Designing a minibinder for a Mycenaceae DRBM domain-containing protein

A tryptophan on a beta strand marks this site on a DRBM domain-containing protein from Mycenaceae. Nearby helices add a lysine, an arginine and several small or polar side chains.

Target sequence: MASSVTRMNNYLQSKGQAHLLSWSESSSGPSNQIAWTIQCKVDGDVLGTGVADTKASAREAAASQALQTLGL

Starting minibinder, 79 residues: MSEGEILFYELEHSKDKKGVVKRIAKFFTGEVNSPYGRKVLELAQKIIKAGELDPHKLDDLGVAVQDFVVQEELRKAAQ

Predicted starting complex, target first:
């Protein structure tokens, strides 16, 4: 089963738009309890936001929400 | 589940992060023909050389392993 990050990349690639995918990243909290907030963006438009204790998990959550936004 | 997916899961969840980083470095010595694999190996080796588990370096490694897995999945889908 493909991850949400993979599915976002695959979707945009099928439309010739993979280059429009970008991510914003910010962190908060003490060094032993970092919280990452990541936005999945297409052509500068935020389609999903994820929050998790690792950057990779936050990216996956953001991509999952972006897929829902796109009805996928 | 691919070995990359297994290593990603273990890096996120294992109680033995140091051991997982070593397993990552060992596996990725065989993936150096891919720029994604080379990046994973580079980051894993830096953590091992530092001798401590810096959370930011572990996060960077996690993203690099995730990127490798994504690229492998995209490659398979293109066949």
């Amino acid at each position: 089963m493909a991850s949400s990050v993979t599915r976002m990349n695959n979707y945009l690639q099928s439309k010739g738009q993979a280059h429009l995918l970008s991510w914003s990243e910010s962190s908060s909290g003490p060094s032993n309890q970092i919280a990452w907030t990541i936005q999945c963006k297409v052509d500068g438009d935020v389609l999903g936001t994820g929050v998790a204790d690792t950057k990779a998990s936050a990216r996956e959550a953001a991509a999952s929400q972006a897929l829902q936004t796109l009805g996928l | 589940m691919s070995e990359g997916e297994i290593l990603f899961y273990e890096l996120e969840h294992s109680k033995d992060k140091k051991g997982v980083v070593k397993r990552i470095a060992k596996f990725f010595t065989g993936e150096v023909n891919s720029p994604y694999g080379r990046k994973v190996l580079e980051l894993a080796q830096k953590i091992i050389k530092a001798g401590e588990l810096d959370p930011h370096k572990l996060d960077d490694l996690g993203v690099a392993v995730q990127d490798f897995v994504v690229q492998e999945e995209l490659r398979k889908a293109a066949q």

All structures here are computed models, so every effect on binding is a prediction rather than a measurement. Each variant is made from the template, meaning the best design so far, and compared with it.

1. Q: Binder D59, in helix 4, hydrogen bonds to target W36 and to the backbone of target K55, and also rests against that lysine. What does D59M do?

A: The variant scores far below the template, and no reliable binding pose emerges. Methionine probably cannot replace the polar contacts, and it may be too long for the space.

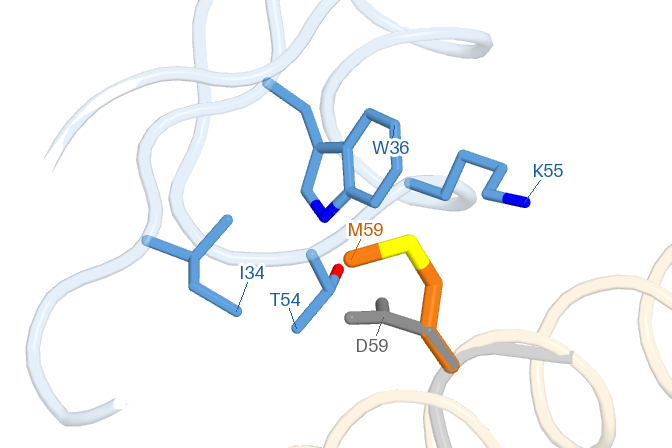
Binder mutation D59M is overlaid on the template's pose, with the old side chain gray, the new one orange, and target I34, W36, T54 and K55 blue. In every panel, a dashed line is a polar contact in that particular model; a bond that most other predictions lack is treated as absent in the text.

2. Q: What if that same aspartate changes through D59S, while E73Y replaces a helix 4 glutamate that touches and hydrogen bonds to target T6?

A: The pair is computed to be favorable and becomes the template. Binder S59 sits against target W36 and K55, while Y73 covers target T6 and N10. Binder H56 gains contact with target I34 and W36, and contacts around target V5 and A56 rearrange. Serine may allow a closer approach and tyrosine may bury more surface, but neither can be credited alone.

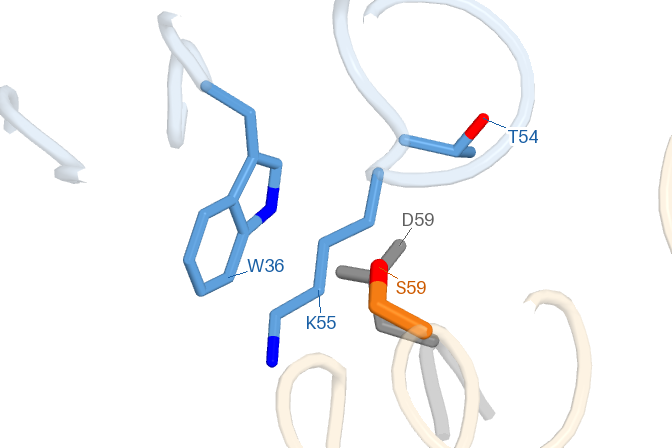
Binder mutation D59S is shown with target W36, T54 and K55.

3. Q: Binder V63 lies within helix 4, against target K55. How does V63P fare?

A: It is computed to be strongly unfavorable, leaving the binder's placement uncertain. Proline lacks the backbone hydrogen that a helix needs for its internal bonding, so it likely distorts the main binding helix.

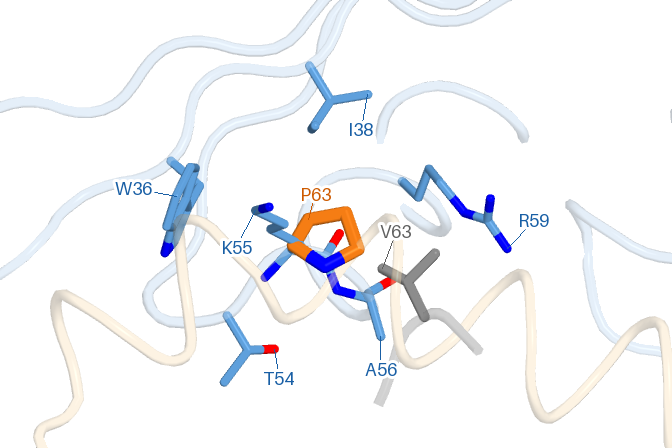
Binder mutation V63P is laid onto the template's pose near target W36, K55, A56 and R59.

4. Q: Binder F8, in helix 1, rests on target A56, and A77, in helix 4, only grazes target N10. What comes of F8W with A77T?

A: This variant scores far below the template. Binder W8 keeps target A56 and reaches target E60, T77 remains marginal, and binder Q66 and V70 regain some earlier contacts. These added contacts do not explain the drop, and either mutation could be responsible.

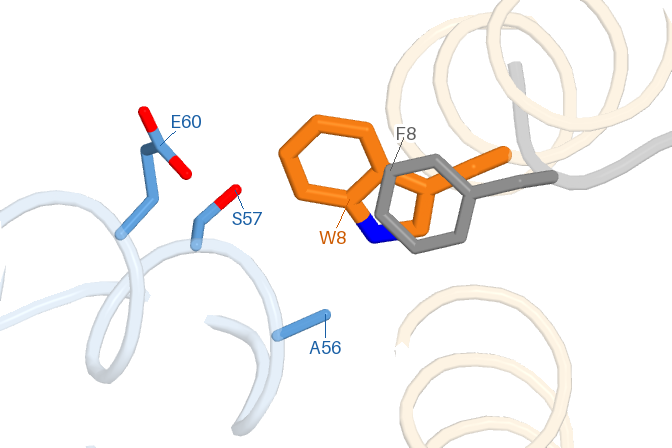
Binder mutation F8W appears beside target A56, S57 and E60.

5. Q: In helix 4, binder S59 touches target W36 and K55, and its neighbor D60 forms a salt bridge with that lysine. What happens with S59H and D60I together?

A: The combination is computed to be highly unfavorable, with no dependable pose. Isoleucine removes the charge that paired with the lysine, and histidine may crowd the tryptophan, though their effects cannot be separated.

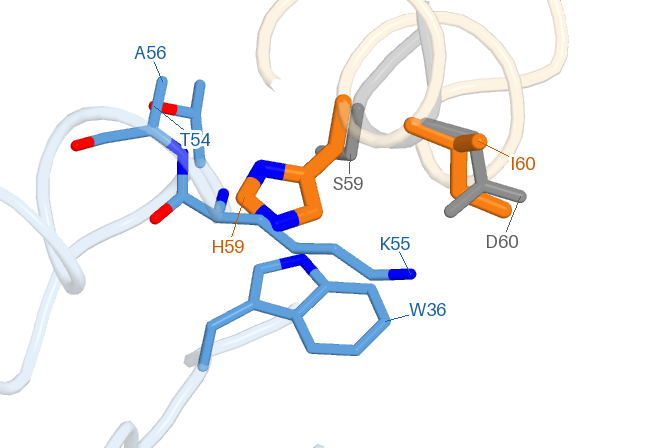
Binder mutations S59H and D60I are superimposed on the template's pose beside target W36, T54, K55 and A56.

6. Q: Binder L74, late in helix 4, lies across target N9, N10 and Q13. Does L74I make a difference?

A: Yes, it scores below the template. Binder I74 retains target N9 and Q13 but loses N10. Isoleucine branches closer to the backbone than leucine, which probably makes it a poorer match for this surface despite their equal size.

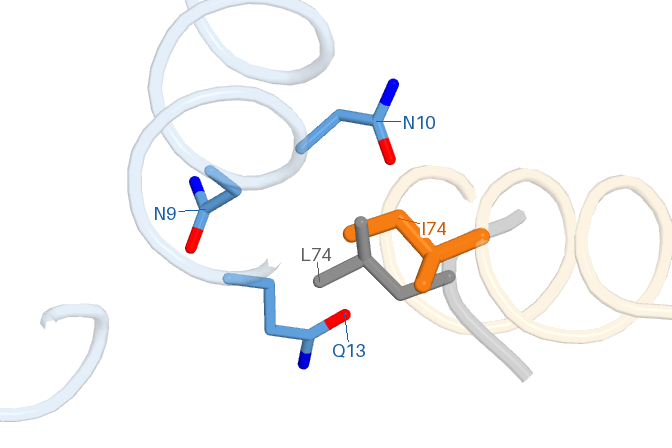
Binder mutation L74I faces target N9, N10 and Q13.

7. Q: Binder E12, in helix 1, hydrogen bonds to target T54 and S57, while L74 meets target N9, N10 and Q13. What is the effect of E12K plus L74F?

A: The result scores far below the template and cannot be placed on the target with confidence. Lysine cannot accept hydrogen bonds from the two hydroxyls as glutamate can, and a rigid ring may fit poorly where leucine sat. Either could account for the loss.

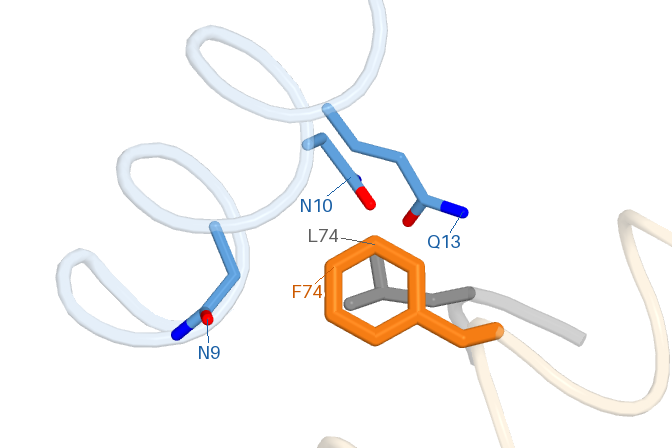
Binder mutation L74F is drawn with target N9, N10 and Q13.

8. Q: Binder P55, at the start of helix 4, touches I34 in a target loop. How does P55F compare?

A: The mutation is computed to be unfavorable. Binder F55 still touches target I34, and binder V70 gains target V5, so the contacts offer no clear cause. Proline often suits the first turn of a helix, and that benefit may be lost.

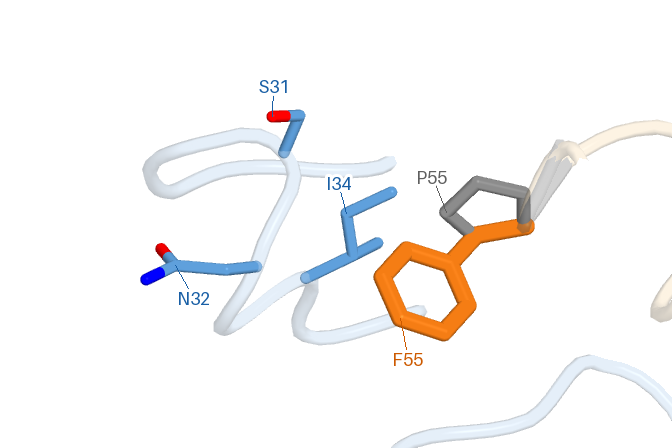
Binder mutation P55F is shown near target S31, N32 and I34.

9. Q: On helix 4, binder V70 sits against target T6 and N9, while A77 hardly reaches target N10. What do V70H and A77M bring?

A: Together they score far below the template, and the model finds no convincing pose. Position 70 is the more closely engaged, so crowding by histidine is plausible, but methionine may contribute.

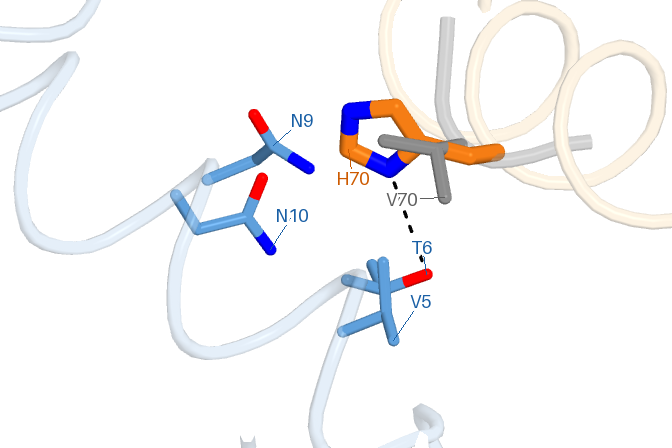
Binder mutation V70H appears with target V5, T6, N9 and N10.

10. Q: Binder V70 and L74, a helical turn apart, together cover target T6, N9, N10 and Q13. What about V70S with L74Q?

A: This pair is computed to be very unfavorable, and its binding geometry is unresolved. Although these target residues are polar, they also offer surface to pack against. Replacing both nonpolar side chains likely gives up useful burial without assuring new hydrogen bonds.

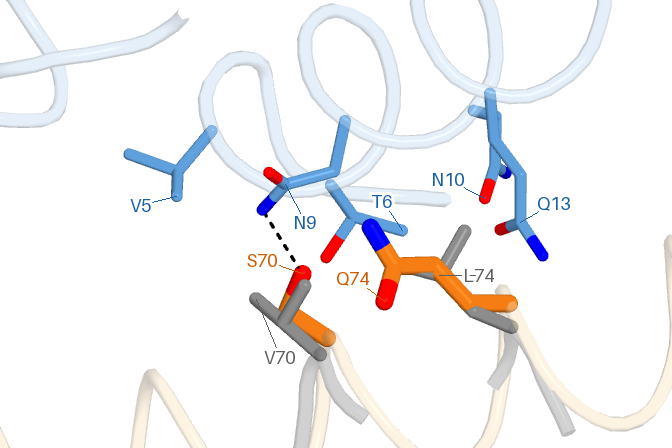
Binder mutations L74Q and V70S are shown opposite target V5, T6, N9, N10 and Q13.

11. Q: Binder F8 contacts target A56, and binder Y73 contacts target T6 and N10. Where do F8L and Y73W leave the design?

A: It scores below the template. Binder L8 only brushes target A56, while W73 keeps target T6 and trades N10 for A2. Binder V63 and Q66 gain contacts with target R59 and A56, respectively. Thinner packing at position 8 or the shifted ring contacts at 73 may outweigh those gains.

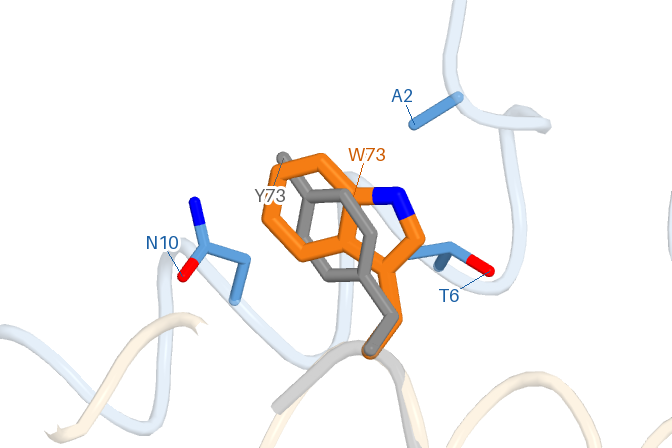
Binder mutation Y73W is pictured with target A2, T6 and N10.

12. Q: What happens when F8H alone changes the binder's helix 1 ring that rests on target A56?

A: The change is computed to be unfavorable. Binder H8 makes scant contact with the alanine, and binder Y73 loses target N10, although Q66 and V70 pick up target A56 and V5. The smaller, more polar ring probably covers the alanine's methyl group less well than phenylalanine does.

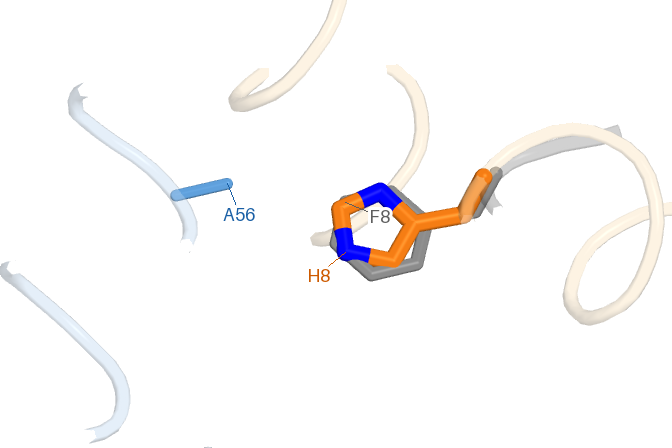
Binder mutation F8H is shown next to target A56.

13. Q: Binder S59 lies against target W36 and K55, about a turn into helix 4. What does S59P do?

A: The variant scores far below the template and yields no trustworthy pose. Proline removes the hydroxyl and may disturb the helix. Taken with the methionine and histidine variants, this suggests that the position suits a small polar side chain.

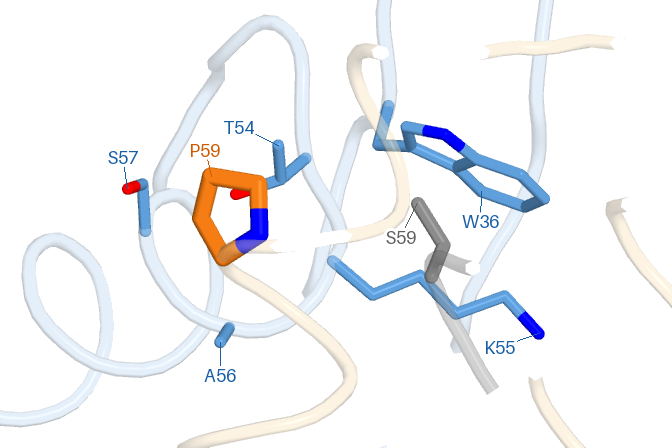
Binder mutation S59P is overlaid on the template's pose near target W36, T54, K55, A56 and S57.

14. Q: Binder H56, early in helix 4, touches target I34 and W36. How does H56Y fare?

A: It scores above the template and is carried forward. Binder Y56 keeps both partners, binder P55 gains target S31, and binder Y73 loses target N10. The larger aromatic side chain probably covers the hydrophobic isoleucine and tryptophan more fully.

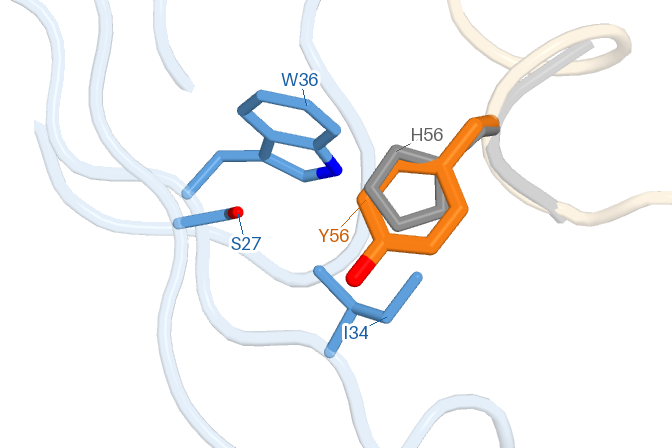
Binder mutation H56Y appears alongside target S27, I34 and W36.

15. Q: Binder E12 hydrogen bonds to target T54 and S57, and in this template binder L74 touches target N9 and N10. What follows from E12D with L74Y?

A: The pair is computed to be strongly unfavorable, with no reliable placement. Aspartate keeps the charge but may fall short of the hydroxyls, while tyrosine may be too bulky. As in variant 7, both positions change at once, so the cause stays open.

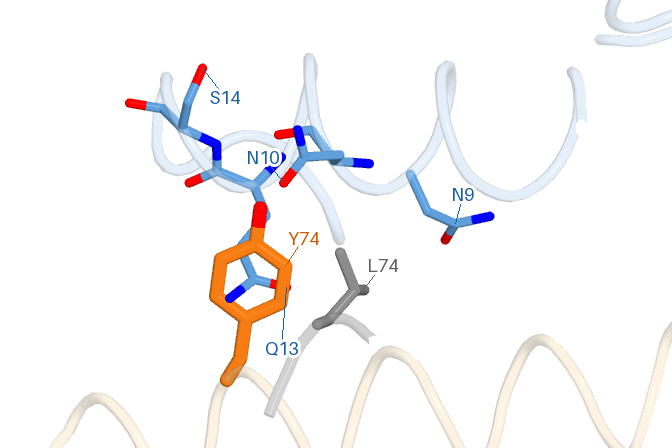
Binder mutation L74Y is laid onto the template's pose beside target N9, N10, Q13 and S14.

16. Q: Binder Q66, midway along helix 4, touches target V5 and A56 and hydrogen bonds to target R59. What is the effect of Q66E?

A: The variant scores above the template and replaces it. Binder E66 keeps target V5, loses A56 and forms a salt bridge with target R59. Binder V63 also reaches that arginine, and binder Y73 trades target A2 for N10. The new charge pairing likely outweighs repulsion from nearby target E60.

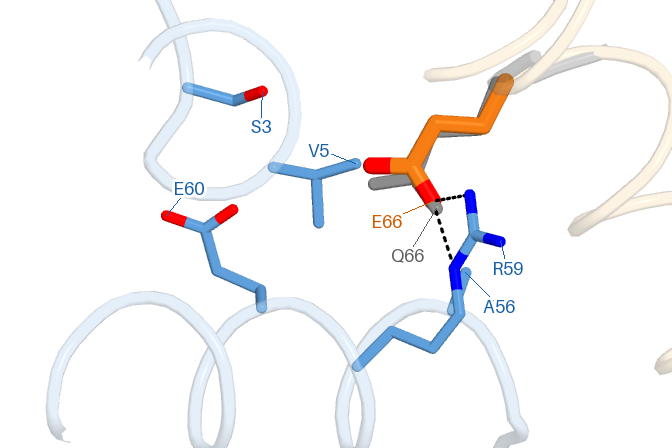
Binder mutation Q66E is shown among target S3, V5, A56, R59 and E60.

The best design carries D59S, E73Y, H56Y and Q66E. It scores far above the starting design, and its interface is predicted with confidence.

Final sequence: MSEGEILFYELEHSKDKKGVVKRIAKFFTGEVNSPYGRKVLELAQKIIKAGELDPYKLSDLGVAVEDFVVQEYLRKAAQ

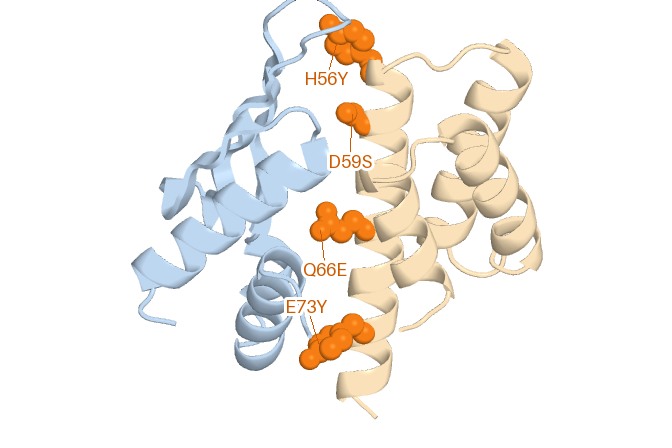
The final complex has the target in pale blue and the binder in pale orange, with side chains that differ from the start as orange spheres.

The predictions favor a binder whose helix 4 carries most of the interface. At one end, they favor binder P55 and an aromatic Y56 against target I34, with Y56 and a small polar S59 meeting target W36. In the middle, acidic side chains answer the target's positive charges: binder D60 pairs with target K55, and binder E66 and D67 with target R59, while binder V63 touches both basic residues. Farther along, nonpolar V70 and L74 and aromatic Y73 cover the target's T6, N9, N10 and Q13. From helix 1, binder F8 covers target A56, and E12 hydrogen bonds to target T54 and S57.

The models disfavor proline at binder positions 59 and 63, a large side chain at 59, phenylalanine at 55, isoleucine at 74 and histidine at 8. Replacing binder E12, D60 or V70, or putting a ring at 74, also looks risky, although that evidence comes only from paired mutations.